Nanobody variants against SsrA-binding protein

The nanobody covers a surface of Orientia tsutsugamushi SsrA-binding protein made of strands bearing aromatic side chains, the polar loops beside them, and a helix leading into the C-terminal tail.

Target sequence: MENYCKIVAQNRKAKFNYFIEDKMEAGIVLQGSELKSIRSGKVSIEDSYAAESSNEIFLYNSYIGEYKQANRFNHVPRRVRKLLLHRKEIQKIIGKLSVQGCTLVALSIYFNSKNKVKVELGLAKGKKQYDKRYAIKEQEWKKQQARIMRNKF

Starting nanobody: QLQLVESGGGLVQAGGSMRLSCAASGTYTPYRMGWHRQAPGKQRELVARIDAFDPIYDDSVKGRFTISRDNTKNTVYLQMNSLKVEDTAVYYCAALVPRLGGYGLEYKRYWGQGTQVTVSS

In silico complex, binder last:
Amino acid sequence: MENYCKIVAQNRKAKFNYFIEDKMEAGIVLQGSELKSIRSGKVSIEDSYAAESSNEIFLYNSYIGEYKQANRFNHVPRRVRKLLLHRKEIQKIIGKLSVQGCTLVALSIYFNSKNKVKVELGLAKGKKQYDKRYAIKEQEWKKQQARIMRNKF
Amino acid sequence: QLQLVESGGGLVQAGGSMRLSCAASGTYTPYRMGWHRQAPGKQRELVARIDAFDPIYDDSVKGRFTISRDNTKNTVYLQMNSLKVEDTAVYYCAALVPRLGGYGLEYKRYWGQGTQVTVSS
Repeated sequence: MENYCKIVAQNRKAKFNYFIEDKMEAGIVLQGSELKSIRSGKVSIEDSYAAESSNEIFLYNSYIGEYKQANRFNHVPRRVRKLLLHRKEIQKIIGKLSVQGCTLVALSIYFNSKNKVKVELGLAKGKKQYDKRYAIKEQEWKKQQARIMRNKF
Repeated sequence: QLQLVESGGGLVQAGGSMRLSCAASGTYTPYRMGWHRQAPGKQRELVARIDAFDPIYDDSVKGRFTISRDNTKNTVYLQMNSLKVEDTAVYYCAALVPRLGGYGLEYKRYWGQGTQVTVSS
């Protein structure tokens, strides 16, 4: 049986544009004001992604609106947030992210059956990667990304 | 859209210390933040960068400069110690911002307007 959950936000853009190859549940490290805003539904993940740093996984660009009653103890809405995963899951993700064209996305944020905030993560590939009609455009895109990421140092 | 606001530059004597700050404002949180510098008549060069928590330094500044990032404020800092006249330059904050694209994650680079650091002998 699936966990009974309250979905707070979904990433419809990612589900529409990407094939989701694998899914996993992660916890998320929150500040108190963030939890209150999530309970109010002030969450958007449409532009979010997850990435590895120092063998941990972090969620970028998820929006959690300010909780007005928190005043000076408020959070930055789009701050980088640590995700909580088992060590085996982190290693699987790191291995998959080393594969060209694989992206880690946040698919949904929800409350699980124990009333804890969870993030559904997906290992995803853009649908254009499976369409040979875009092969030349993909090579041009890869060259552009390499130029942007290139560090002369 | 992302704007980078630098602060902390100025004049300092050789051997002194200075701390630069750069706050990112806008819709997106950068994946990478860092500092480049451009001395008169020279090309802009990397000083230090940090991907979330993983710093990388140019060899010329290792041991003297420390980059750190406050991910709760989207702010990057460059602590510059044991400054040399050769460190005189305009220091530019830089950021890389990923977006979901049709082929995968796409990055765009942003620059601050720069802050002058002058090290006098």

Numbering is sequential along each chain and follows no antibody scheme. All changes are in the binder, and the starting design is the first running best. Every structure and every shift in binding comes from calculation, not experiment.

1. Problem: What do T29→D in CDR1 and F53→D in CDR2 do? Solution: Computed binding goes down sharply. Binder T29 hydrogen-bonds to target N61 and R78, and binder F53 rests on target F58. The mutant cannot be placed reliably, so a penalty for burying carboxylates is only an inference.

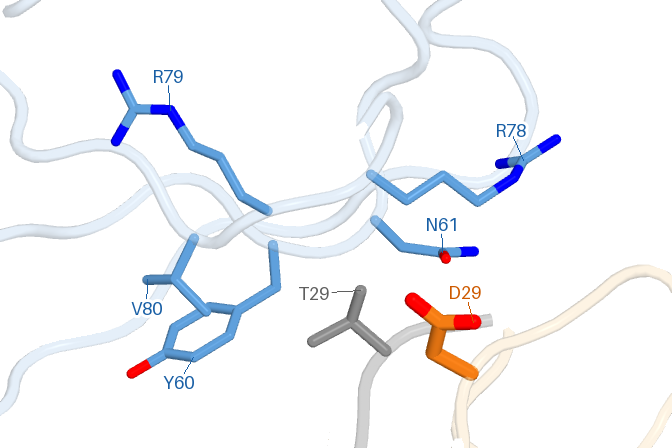
T29→D near target N61 and R78, with the old side chain gray, the new one orange and target residues blue. Dashes in these pictures mark polar contacts in a single prediction; the text counts only contacts that most of the models share.

2. Problem: How does T29→S fare with D54→P in CDR2? Solution: It scores far below the running best. Serine keeps threonine's hydroxyl but lacks its methyl, while proline cannot reproduce aspartate's hydrogen bonds to target S53 and S54. No dependable pose shows which matters.

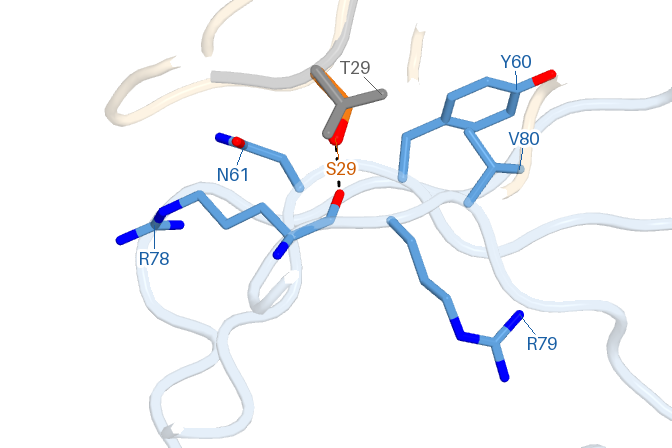
T29→S beside target Y60, N61 and R78.

3. Problem: What follows from A52→D in CDR2 and E106→L in CDR3? Solution: The calculation strongly disfavors them. The alanine grazes target S53 and Y60, and the glutamate lies against target W141. Aspartate may suit its aromatic surroundings poorly, but the mutant's placement is uncertain.

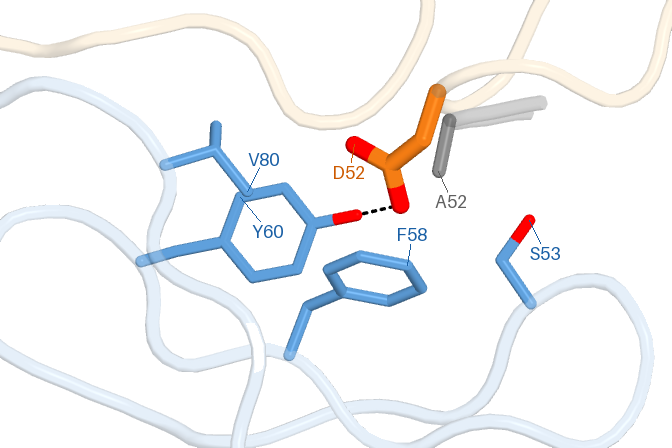
A52→D near target S53, F58 and Y60.

4. Problem: What about R32→H in CDR1 with G101→P in CDR3? Solution: The pair is predicted to weaken binding. The arginine only brushes target M149, whereas the glycine backbone hydrogen-bonds to target Y18. Proline might distort that turn, though there is no trustworthy structure to check.

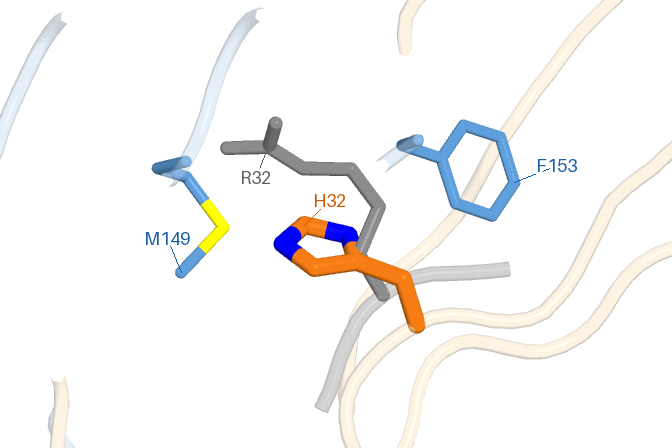
R32→H near target M149 and F153.

5. Problem: How do A52→I and, in CDR3, L105→A compare with the running best? Solution: Computed binding stays about level. Isoleucine reaches target Y60 and V80, while alanine gives up leucine's packing against target Y49 and T103. One hydrophobic contact may compensate for another.

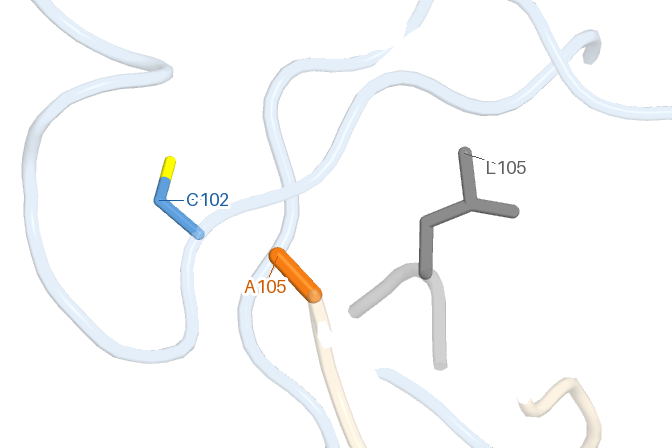
L105→A near target C102, with the old binder laid onto the new pose.

6. Problem: What do the CDR3 changes L100→F and L105→K do? Solution: Computed binding goes down. Binder position 100 trades target V105 for Y18, and lysine loses leucine's hold on target Y49 and T103. That uncharged patch may suit lysine poorly, but neither change is tested alone.

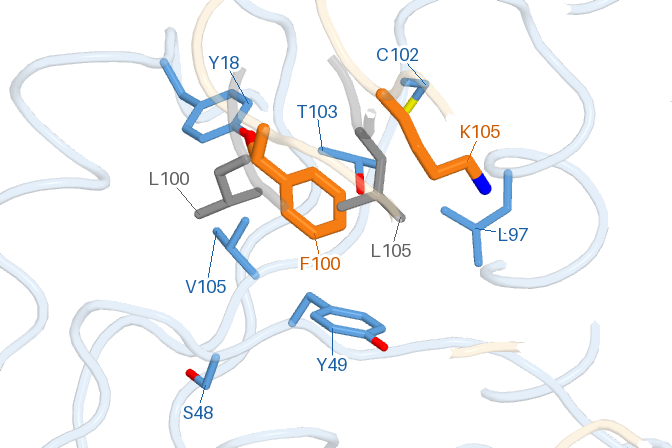
L100→F and L105→K among target Y18, Y49, T103 and V105.

7. Problem: How does Y28→F in CDR1 fare with F53→A? Solution: The mutant scores above the start and becomes the running best. Phenylalanine still lies against target D47 and N61, without tyrosine's hydrogen bond to the aspartate. Binder position 53 leaves target F58 and bonds through its backbone to target S53, which binder D51 now also engages. The smaller side chain may let CDR2 settle against this strand.

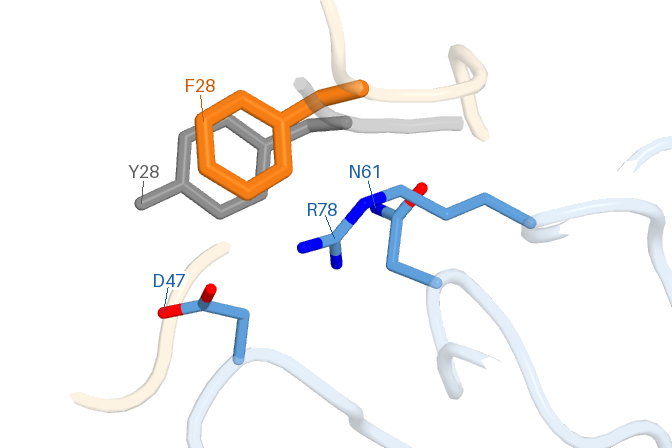
Y28→F beside target D47, N61 and R78.

8. Problem: What happens with A52→K and E106→F? Solution: Binding is predicted to weaken greatly. In the running best, the alanine sits against target F58 and the glutamate skims target W141 and Q145. Lysine may be too long and charged for its site, although the mutant yields no reliable pose.

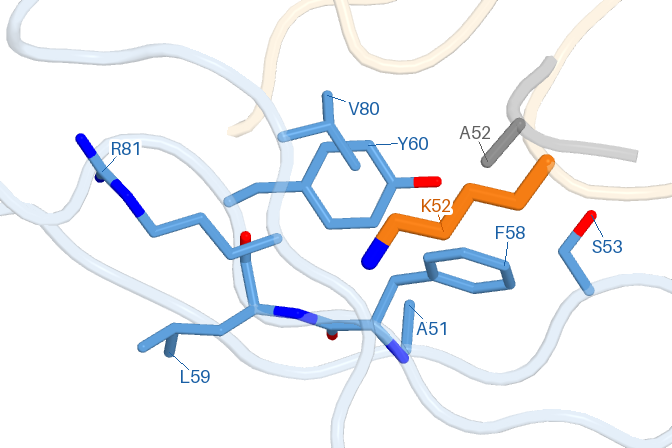
A52→K laid onto the earlier design's pose, near target F58, Y60 and V80.

9. Problem: What do R49→S and D54→K do in CDR2? Solution: Computed binding goes up markedly, making this the running best. Serine stays against target F153 but loses arginine's hydrogen bonds to the tail. Where aspartate hardly reaches target S54, the lysine backbone bonds to target S53. Binder R99 also gains a salt bridge to target D47, while approaching the like-charged target K13. These new bonds may outweigh the losses.

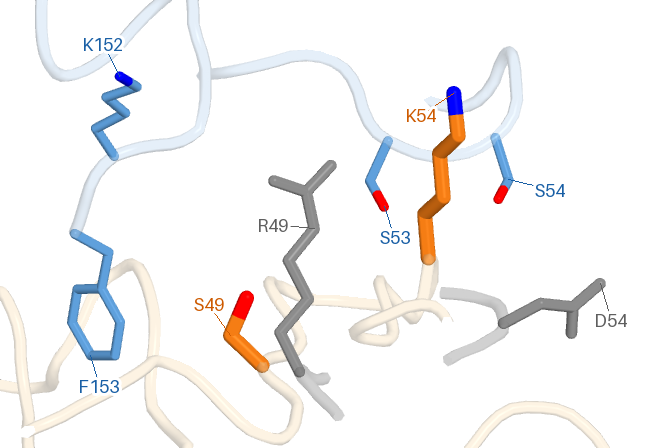
R49→S and D54→K with target S53, S54, K152 and F153.

10. Problem: How does K54→T fare with Y103→W in CDR3? Solution: It scores about the same, and the running best stands. Threonine adds hydrogen bonds to target S53 and S54, and tryptophan occupies tyrosine's site among target K128, Y134 and W141. This suggests that position 54 needs no positive charge and position 103 accepts another aromatic ring.

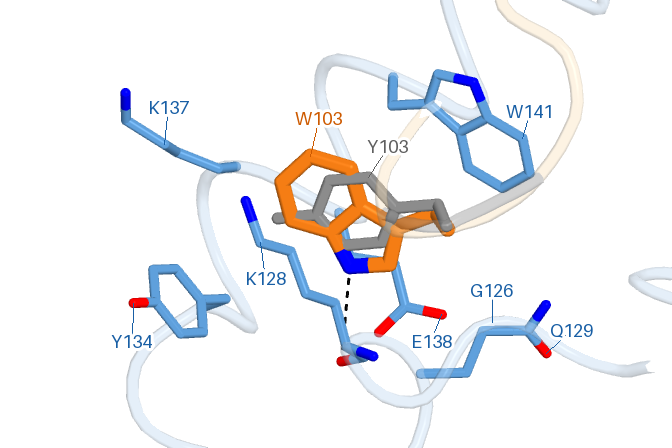
Y103→W among target K128, Y134, E138 and W141.

11. Problem: What about I56→V in CDR2 with L96→K in CDR3? Solution: The calculation heavily disfavors the pair. Binder position 56 shifts from target N151 to K152. Lysine touches target I148 and F153 just as leucine does, but burying its charge between these nonpolar residues is probably costly. Binder R99 also loses its salt bridge.

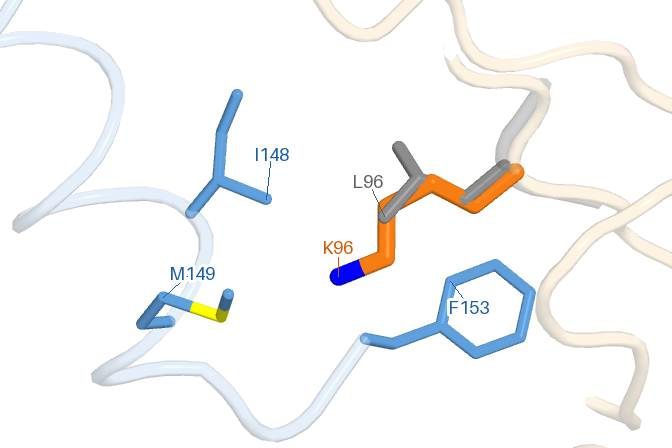
L96→K beside target I148, M149 and F153.

12. Problem: What follows from T29→N and, in CDR3, A95→M? Solution: Computed binding falls steeply. Asparagine lies against target V80, abandoning threonine's hydrogen bonds to target N61 and R78. Methionine, like alanine, scarcely meets target F153, so position 29 seems the likelier cause.

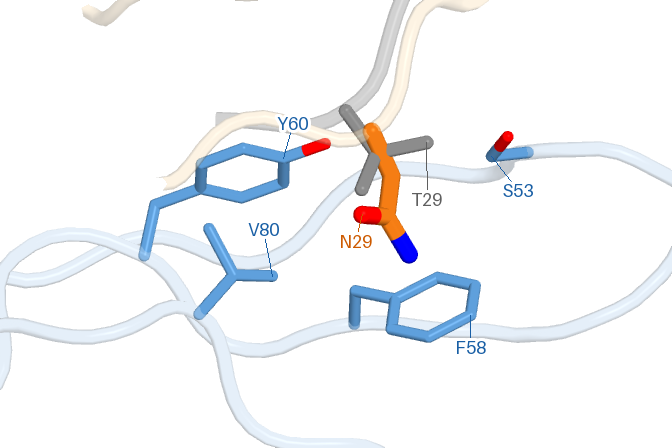
T29→N near target Y60 and V80, with the old binder laid onto the new pose.

13. Problem: How do G102→Y and Y107→H fare in CDR3? Solution: Predicted binding is essentially unchanged, and neither is kept. The new tyrosine replaces a backbone hydrogen bond to target K128 with packing against target N17 and K128. Histidine exchanges target Q144 and I148 for Q145 and M149. These trades may roughly cancel.

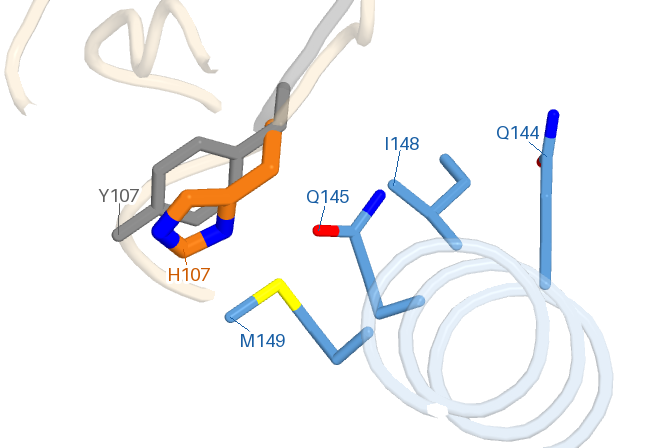
Y107→H beside target Q144, Q145, I148 and M149.

14. Problem: What do A53→Y and Y107→F do? Solution: The mutant scores below the running best. Binder position 53 keeps its backbone bond to target S53, and its new ring adds no packing. Phenylalanine stays on target I148 but loses the backbone bond to target Q144. That bond does not use tyrosine's hydroxyl, so the contacts explain the result only partly.

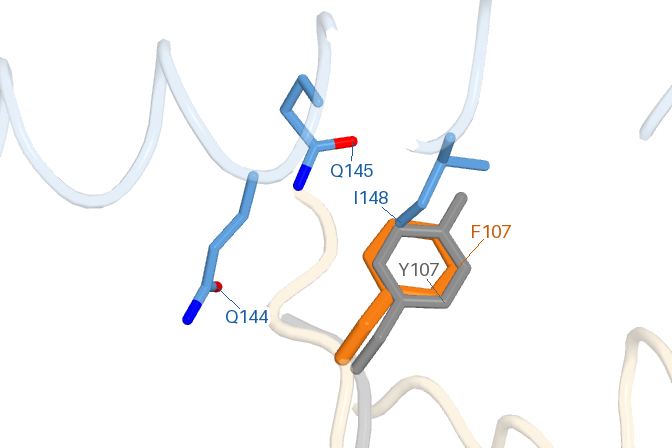
Y107→F beside target Q144, Q145 and I148.

15. Problem: What happens with G101→E and Y103→R? Solution: Binding is predicted to weaken. Glutamate preserves glycine's backbone bond to target Y18. Arginine retains only target K128 from tyrosine's broad site, which includes target Y134, K137, E138 and W141. A flexible, charged chain probably fills this space less well than a ring.

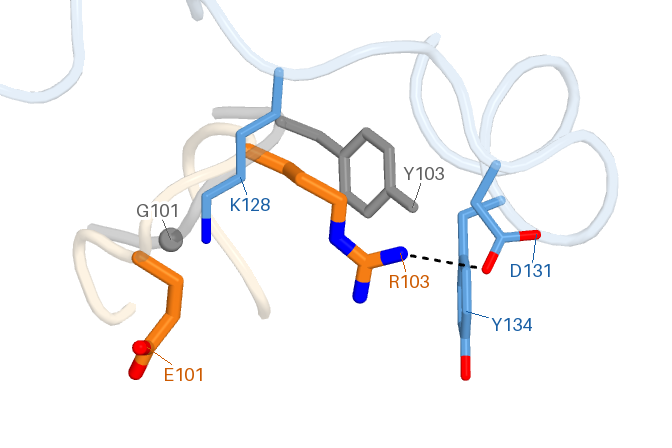
Y103→R and G101→E with target K128, D131 and Y134, the old binder laid onto the new pose.

16. Problem: How does Y103→D fare with L105→P? Solution: It scores far below the running best. Aspartate only grazes target K128 and Q129, leaving the aromatic site largely empty. Proline loses leucine's packing on target Y49 and its backbone bonds to target W141 and Q145. Both plausibly loosen CDR3.

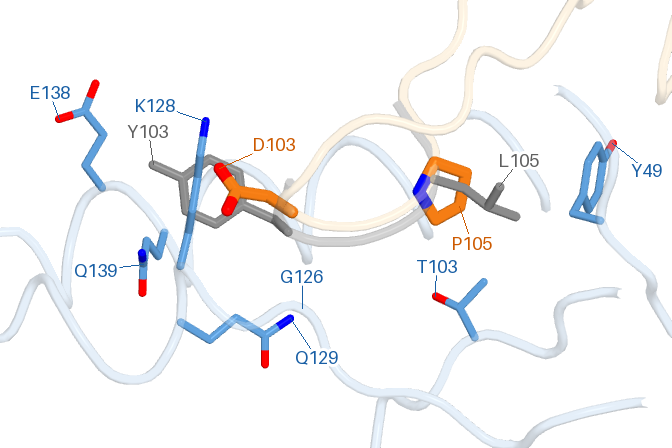
Y103→D and L105→P near target Y49, T103, K128 and Q129.

17. Problem: What do S49→R and, in CDR3, P98→A do? Solution: The calculation favors this mutant, which becomes the running best. Arginine keeps serine's contact with target F153 and restores hydrogen bonds to the backbone of target K152 and F153. Alanine stays against target Y49 and adds a backbone bond to target N61, perhaps because removing proline frees the backbone. Either change could supply the gain.

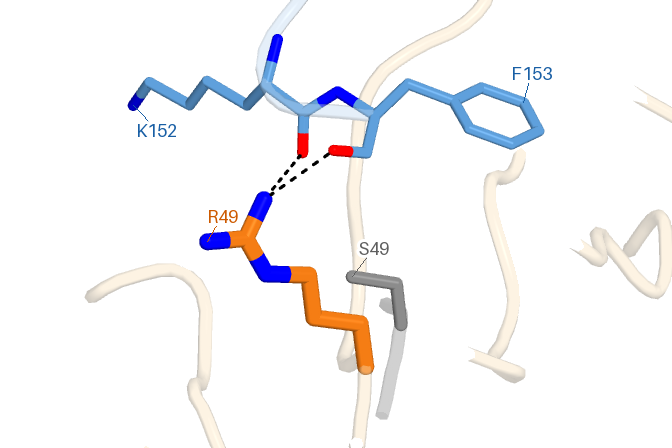
S49→R beside target K152 and F153.

Mutant 17 is the best overall and scores far above the start in computed binding. It carries Y28→F, F53→A, D54→K and P98→A, with arginine back at position 49.

Final nanobody: QLQLVESGGGLVQAGGSMRLSCAASGTFTPYRMGWHRQAPGKQRELVARIDAAKPIYDDSVKGRFTISRDNTKNTVYLQMNSLKVEDTAVYYCAALVARLGGYGLEYKRYWGQGTQVTVSS

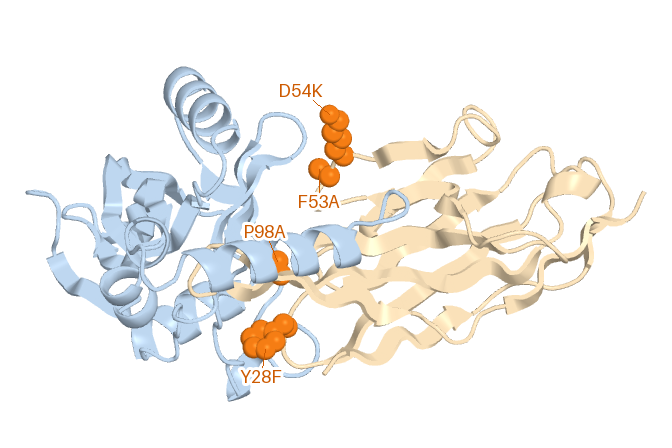
The final complex, with the target pale blue, the binder pale orange and side chains that differ from the start as orange spheres.

Because the changes come in pairs, what this target wants at any single position is an inference. In CDR3, the predictions favor a large aromatic at 103 against target Y134 and W141, leucine at 96 by the target's nonpolar helix end and tail, and leucine at 105 on target Y49 and T103. Alanine at 105 is tolerated alongside isoleucine at 52. Alanine at 98 is favored together with arginine at 49, which holds the target's tail.

In CDR1, the predictions favor phenylalanine at 28 and threonine at 29, both beside target N61. In CDR2, they favor a nonpolar residue at 52, a small one at 53, and lysine or threonine at 54, with the backbone bonding to target S53. They disfavor mutants that replace binder T29, put charge at 52, 96, 103 or 105, or introduce proline at 54, 101 or 105.